Side-chain swaps in a minibinder against a trafficking protein particle complex subunit

The starting minibinder covered a helix and the long loop that follows it on a trafficking protein particle complex subunit from flowering plants (Mesangiospermae). The binder's strands lay mainly by the target helix, and its loops and helices ran along the target loop. All structures and binding outcomes here were computed, not measured.

Target sequence: MIVCVAVVGHQNNPLYLQSFTEADDALKLHHIVHCSLDVIDERVNNPKRSAPTLNETFLGLLYPTENYKVYGYLTNTKVKFIMVTTDLDVKDADARNFFRKFHAAYVDAVSNPFHVPGKKIASRSFGSRVSTIVKSFGAGTTV

Starting binder: GSDSVEVEKGKREDRNYLHIKDGNEEKELHFKGNKPYNNFEDYEENPKDKRILRKVIRLLKKALKKVDKEDKKVIKEQIKFLKKLLKQ

Predicted structure:
């Protein structure tokens, strides 16, 4: 189950964050998202060029915790996506598919003449579209 | 200044984009094929501020000087659309 998703700007400023859990857990998830930014920055700025997936923009598992796995995605324009899940058996293919759908939703949300890059997402439909993608994740049980 | 306009072309999923930056101002023009992708009805607030429209049009006009012929067509189409909004 995906419990949190985030969109973070080039300067590590939050552009969108939604949790799908209770308010007490939401604060913990904000902390997890914040810590994930350091991991992403290390992978992107590593002089050794260690991540072959940077051109594909999927960063993979950023780190596990006792109760969560945290996945990252970097776009060509340096916008970052973060997904936090309690599903500890997530396959990389499923995480890639989630980010592909999430990226398409993000592109639709910012594709208007009034959106300012680096500002919070101001889309009427983005939240509901994200919720649909989150609900379909890993289930195959949307029947 | 106007001479400092930078344009980068890229691709996101099934769409192309032009990232246009002039100092602290930046916009992205998304397009599929040779047509601008306009999702402006989805914007939480209808743009009634004509200053914002004029600013975007000005930025797009500066970008015309920095792009190839095919991309110019896309930018010109977007400008035409925004000018129609100005007249409402």
């Amino acid at each position: 189950m995906i419990v949190c998703v985030a969109v973070v700007g080039h300067q590590n400023n939050p552009l969108y964050l939604q949790s799908f859990t209770e308010a007490d857990d939401a604060l913990k998830l904000h902390h997890i998202v914040h810590c994930s930014l350091d991991v992403i920055d290390e992978r992107v700025n590593n002089p050794k060029r260690s991540a072959p997936t940077l051109n594909e923009t999927f960063l993979g598992l950023l780190y596990p915790t006792e109760n969560y796995k945290v996945y990252g995605y970097l776009t060509n324009t340096k916008v970052k996506f973060i997904m936090v899940t309690t599903d500890l058996d997530v396959k990389d293919a499923d995480a890639r598919n989630f980010f592909r759908k999430f990226h398409a939703a993000y592109v639709d949300a910012v594709s208007n003449p009034f959106h300012v890059p680096g500002k919070k997402i101001a889309s009427r439909s983005f939240g509901s579209r994200v919720s649909t993608i989150v609900k379909s994740f890993g289930a195959g049980t949307t029947v | 200044g106007s001479d400092s306009v930078e344009v980068e072309k890229g691709k996101r999923e099934d769409r192309n984009y032009l990232h246009i930056k002039d100092g602290n101002e930046e916009k992205e023009l998304h397009f599929k094929g040779n047509k601008p992708y306009n999702n402006f009805e989805d914007y939480e607030e209808n743009p009634k501020d004509k200053r914002i429209l004029r600013k975007v049009i000005r930025l797009l006009k500066k970008a015309l000087k920095k792009v190839d012929k095919e991309d110019k067509k896309v930018i010109k189409e977007q400008i035409k659309f925004l000018k129609k909004l100005l007249k409402q």

Each mutant was made from the parent sequence, meaning the best design up to that point, and replaced it only where stated.

(1) Set against the parent sequence, F40Y/P47I was predicted to bind less well. Binder loop residue F40 had rested on target P113 and F114, and P47, in helix 1, on F114. The mutant could not be placed reliably, and the effects of the two swaps were not separable.

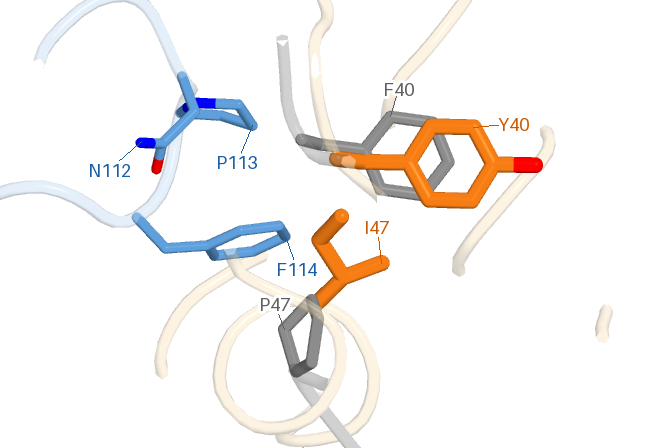
F40Y/P47I laid onto the parent's pose near target N112, P113 and F114, with old side chains gray, new ones orange and target residues blue. Each close-up shows one of several predicted models, with close polar atoms joined by dashes; the description keeps to bonds found in a majority of the models.

(2) With K27V/D42H installed, the design proved a far poorer binder in the prediction. K27, in strand 3, had hydrogen-bonded to the backbone of target H115, and loop residue D42 to target S123, R124 and S125. Disruption of these polar contacts was a plausible cause, though no dependable structure emerged.

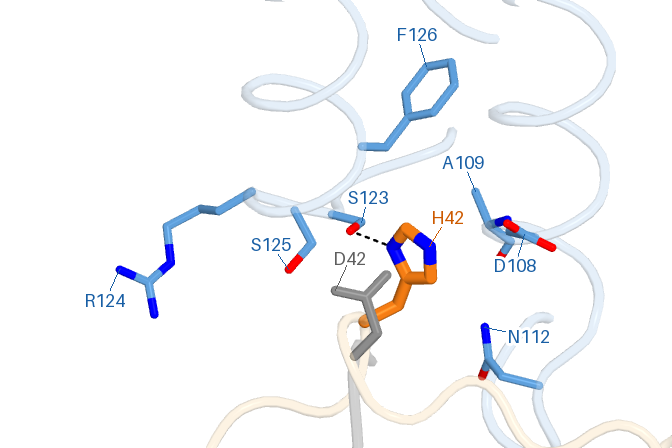
D42H beside target S123, R124 and S125.

(3) With R12V/E44S, predicted affinity stayed about level. In strand 1, valine kept the arginine's contact with target H103 but lost T77 and V107. In helix 1, serine gave up target A122 and S123 and only grazed R124. New contacts from binder H19 and E28 to target T77 may have compensated.

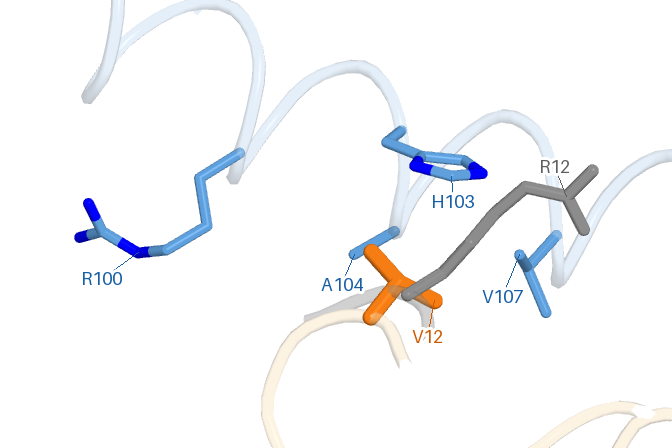
R12V near target H103, A104 and V107, with the old binder laid onto the new pose.

(4) The outcome of E44N was a loss of predicted binding. E44 had lain against target A122, S123 and R124, hydrogen-bonding through its backbone. The mutant's placement was uncertain, and since serine had been tolerated alongside R12V, loss of charge was not a sufficient explanation.

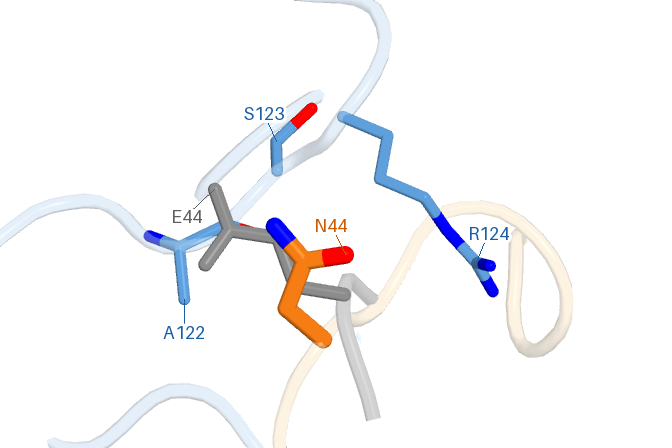
E44N beside target A122, S123 and R124.

(5) The E28K mutant was dropped, as its computed binding was far worse. E28, in strand 3, had only brushed target T77 and P117, and the mutant gave no trustworthy pose. Such light contacts did not explain the loss, although the reversed charge may have been unfavorable.

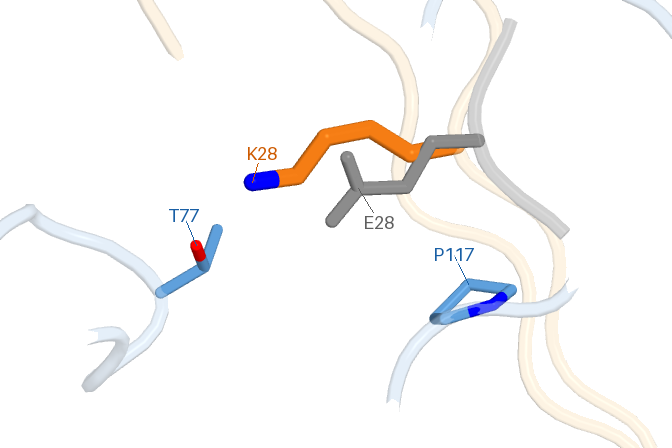
E28K laid onto the parent's pose near target T77 and P117.

(6) Swapping in K11E/E26K left a weaker predicted binder. K11, in strand 1, had scarcely reached target N76, while E26, in strand 3, had rested on target P117. Both charges were reversed at once and the binding mode was unresolved, so neither swap could be singled out.

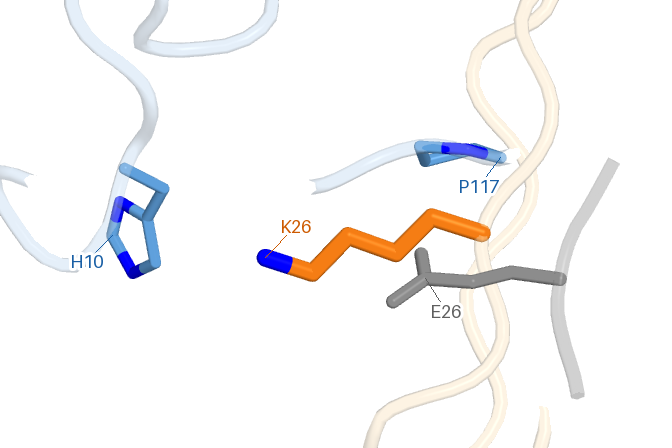
E26K beside target H10 and P117.

(7) K27Q was compared with the parent sequence, and its predicted binding was essentially indistinguishable. Glutamine lost the lysine's hydrogen bond to the backbone of target H115. That bond was apparently dispensable, or was offset by gains such as a salt bridge from binder E13 to target R100.

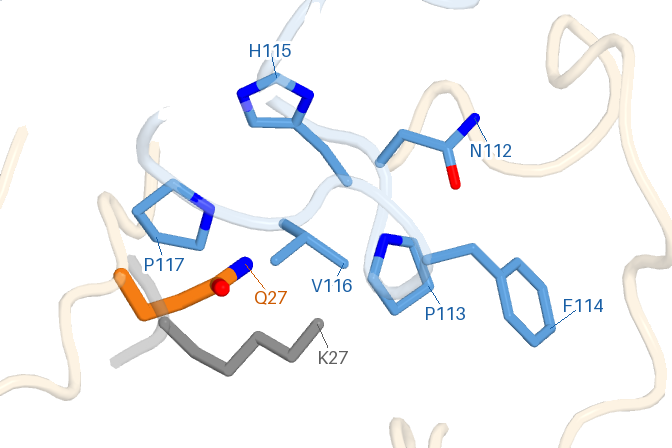
K27Q beside target N112, P113 and H115.

(8) With I52P installed, the design was predicted to be a far superior binder, and it became the parent sequence. In helix 2, isoleucine had touched target F114, whereas proline met both F114 and V116. The pose shifted: binder H19 and E28 replaced R12 at target T77, and binder K27 bonded to the backbone of target V110. The compact ring may have seated the binder better on this nonpolar stretch of loop.

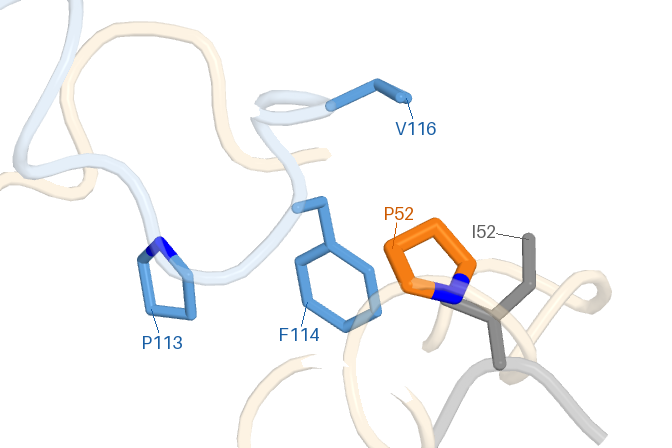
I52P beside target P113, F114 and V116.

(9) With E28Y, modelled affinity fell sharply. In the shifted pose, E28 had hydrogen-bonded to target T77 and Y106. Tyrosine bonded to the T77 backbone instead, and binder P52 lost contact with target F114. The ring was probably too bulky for this polar site.

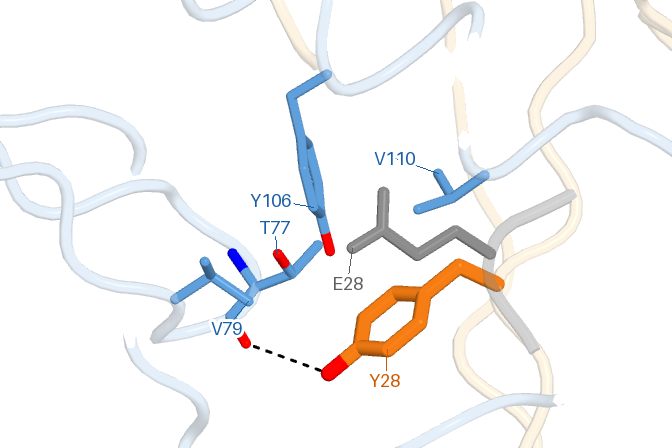
E28Y among target T77, V79, Y106 and V110.

(10) Y37K produced no real change in predicted binding. The loop tyrosine had hydrogen-bonded to target D108 and lain against D108 and S111. Lysine still touched both, reached V107 and formed a salt bridge with D108, apparently an even exchange.

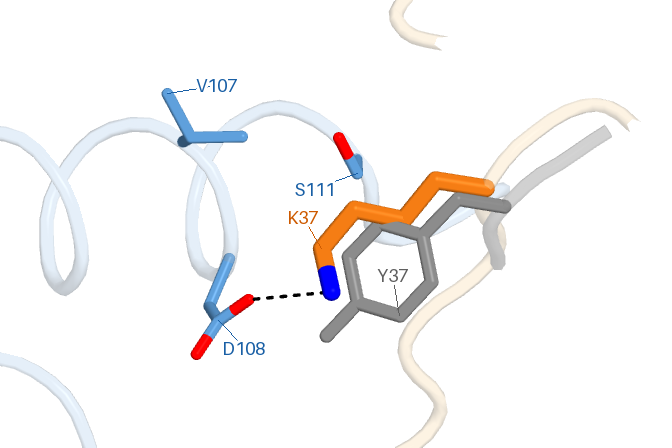
Y37K beside target V107, D108 and S111.

(11) The R12F mutant was predicted to bind better and was kept as the parent sequence. Arginine had hydrogen-bonded to target H103 and the R100 backbone. Phenylalanine instead lay across H103, A104 and V107, a largely nonpolar face of the target helix that likely suited an aromatic ring better than a charged group.

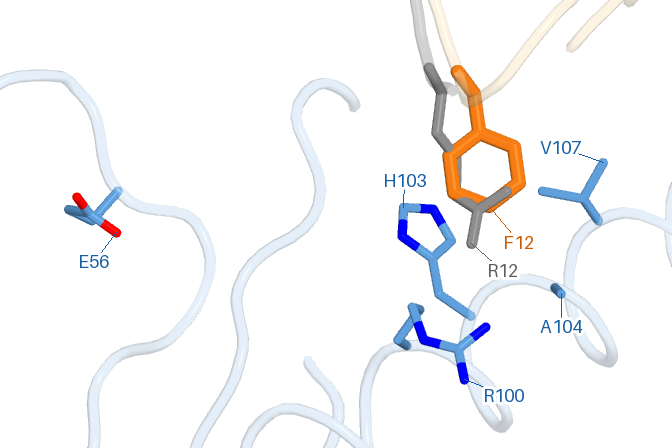
R12F beside target R100, H103, A104 and V107.

(12) After the F12M/H30Q swaps, the binder ended up much weaker in the prediction. Methionine still met target H103, A104 and V107, and glutamine, in strand 3, kept the histidine's contact with V107. The contacts therefore did not explain the loss. Flat rings may have fitted better than flexible chains, but neither swap was tested alone.

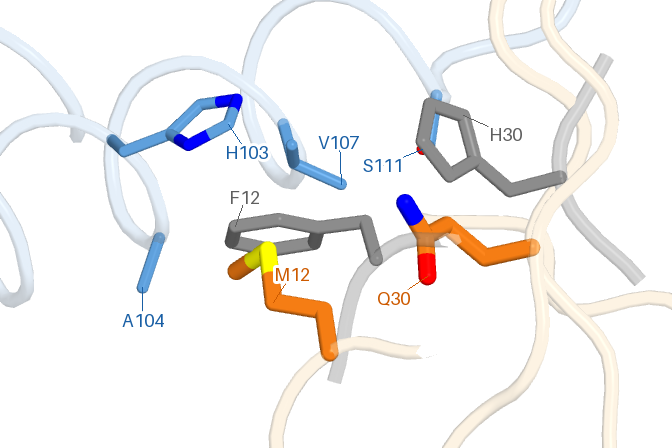
F12M/H30Q beside target H103, A104, V107 and S111.

(13) Set against the parent sequence, E26R/E28Q showed about equal computed binding. Arginine preserved the hydrogen bond from position 26 to target H10, and glutamine preserved that from position 28 to target T77. Hydrogen bonding seemed to matter more than negative charge for this pair.

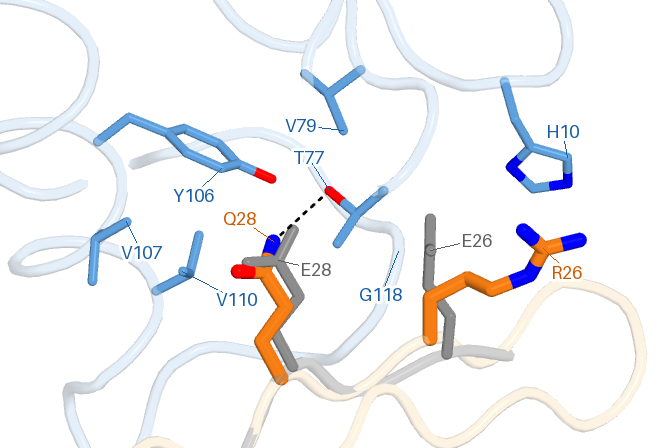
E26R/E28Q near target H10, T77 and Y106.

(14) With F40S/P47K installed, the design proved a better predicted binder and became the parent sequence. Serine gave up the phenylalanine's contact with target P113, and lysine only skimmed target F114, where proline had rested. However, binder N46 now met F114, and binder E45 formed a salt bridge with target R124. The gain may have come through these neighbors and could not be assigned to either swap.

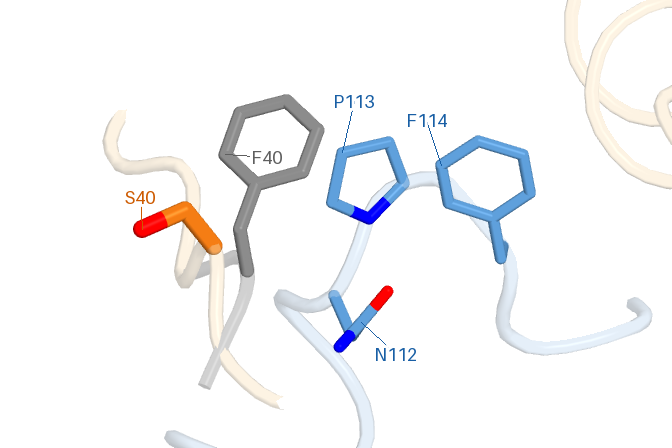
F40S near target N112, P113 and F114.

(15) With V56R, expected affinity stayed roughly where it was. The helix 2 valine had touched target P117, whereas arginine hydrogen-bonded to the backbone of target P113 and H115. Binder L59 also left P117, so the new bonds may merely have balanced lost nonpolar contact.

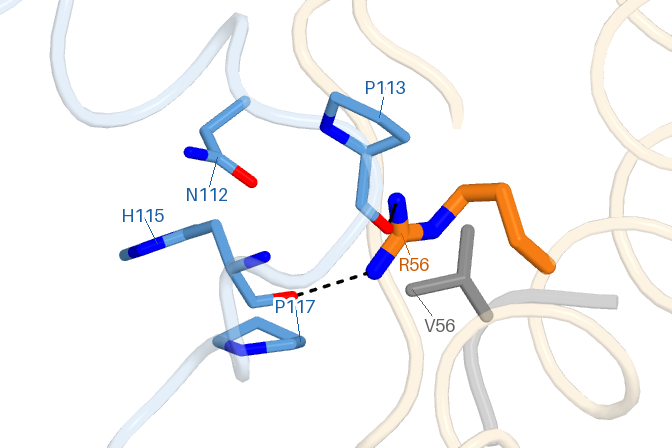
V56R beside target P113, H115 and P117.

(16) The result of Y37S was a decline in modelled binding. Serine lost the tyrosine's hydrogen bond and packing with target D108 and hardly reached S111. Given that lysine had been tolerated, the position appeared to need a side chain long enough to engage D108.

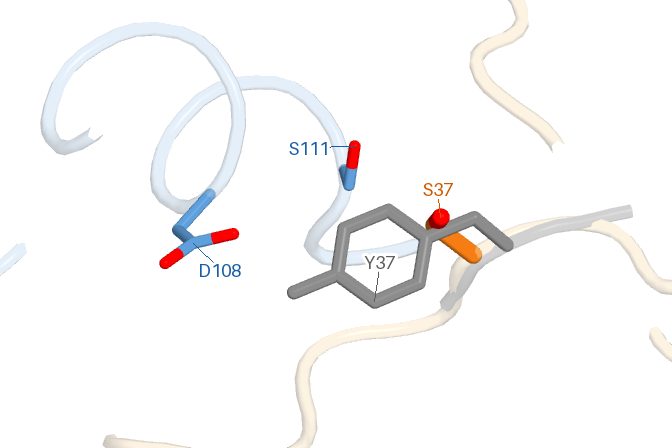
Y37S near target D108 and S111.

(17) The N38S mutant was set aside, with poorer predicted binding. The loop asparagine had leaned on target P113, which the shorter serine only grazed. Contacts from binder E26 to target G118 and binder L59 to target P117 also disappeared, suggesting a looser fit along the target loop.

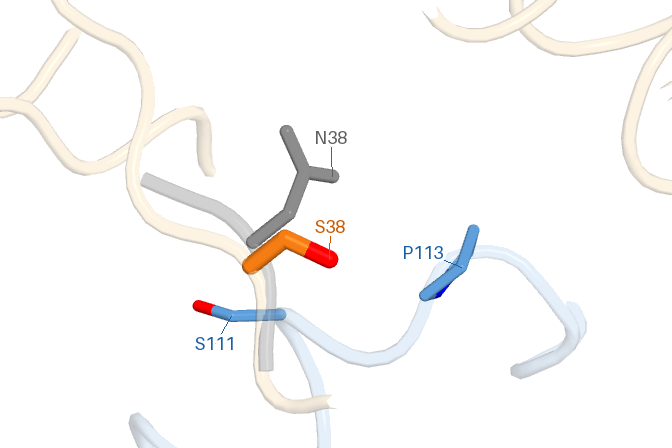
N38S near target S111 and P113.

(18) Swapping in K27I/N38K gave a weaker computed binder. Isoleucine touched target P117, but its side chain could not replace the hydrogen bond from K27 to the target V110 backbone. Lysine at position 38, like serine, gave up the packing against target P113. Either loss may have contributed.

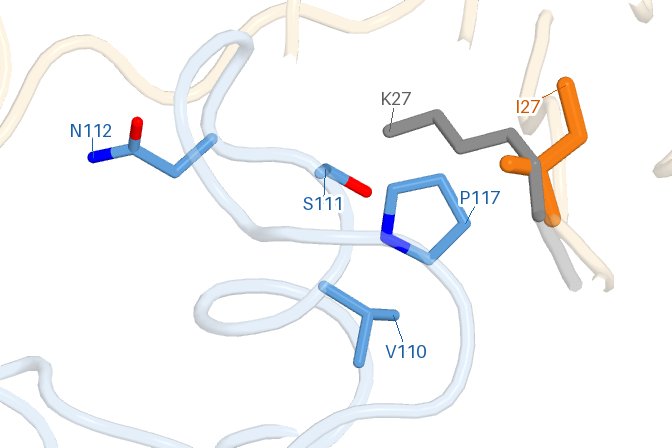
K27I beside target V110 and P117.

(19) Compared with the parent sequence, N16L was far inferior in predicted binding. N16, in strand 2, had made no lasting contact with the target, and the mutant could not be positioned with confidence. Interface contacts offered no explanation, though an effect on the binder's own fold was possible.

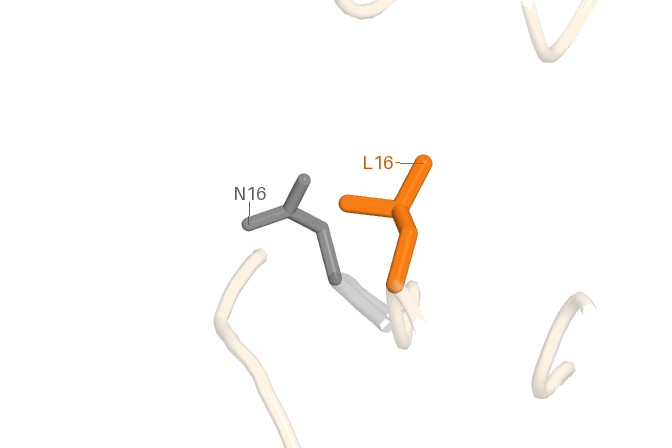
N16L, with no target residue close enough to be drawn.

The best design overall was mutant 14, which carried R12F/F40S/P47K/I52P. Its interface was modelled with confidence, and it was predicted to bind far better than the starting binder.

Final binder: GSDSVEVEKGKFEDRNYLHIKDGNEEKELHFKGNKPYNNSEDYEENKKDKRPLRKVIRLLKKALKKVDKEDKKVIKEQIKFLKKLLKQ

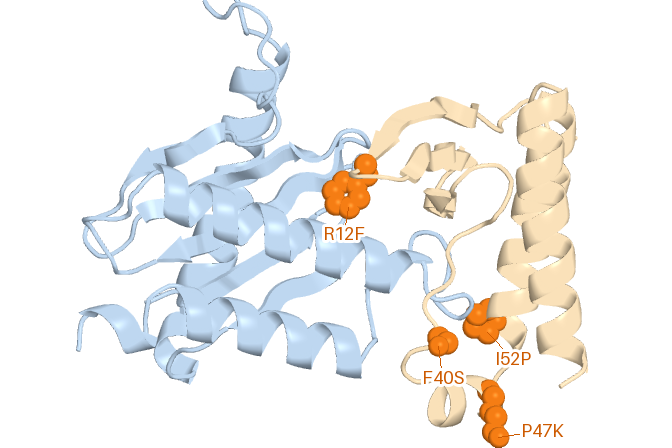
The whole final complex, with the target pale blue, the binder pale orange and the side chains of R12F/F40S/P47K/I52P as orange spheres.

The predictions favored covering two largely nonpolar patches of the target. The helix face at H103, A104 and V107 was best served by phenylalanine at binder position 12. On the target loop, F114 and V116 favored a compact proline at binder position 52, while binder Y43, L53, V56, L59, F81, L82 and L85 covered target P113, F114 and P117. Serine at binder position 40 and lysine at 47 were favored as a pair, despite little direct contact.

Around these patches, the predictions favored polar side chains of suitable reach: glutamate at binder position 28 (or glutamine, alongside E26R) for target T77, tyrosine or lysine at 37 for target D108, and asparagine at 38 against target P113. The best design also retained hydrogen bonds from binder N39 and D42 to the target near S111 and S123. The predictions argued against lysine or tyrosine at binder position 28, serine at 37 or 38, asparagine at 44 and leucine at 16. F40Y/P47I, K27V/D42H, K11E/E26K, F12M/H30Q and K27I/N38K were also disfavored, but were tested only as pairs.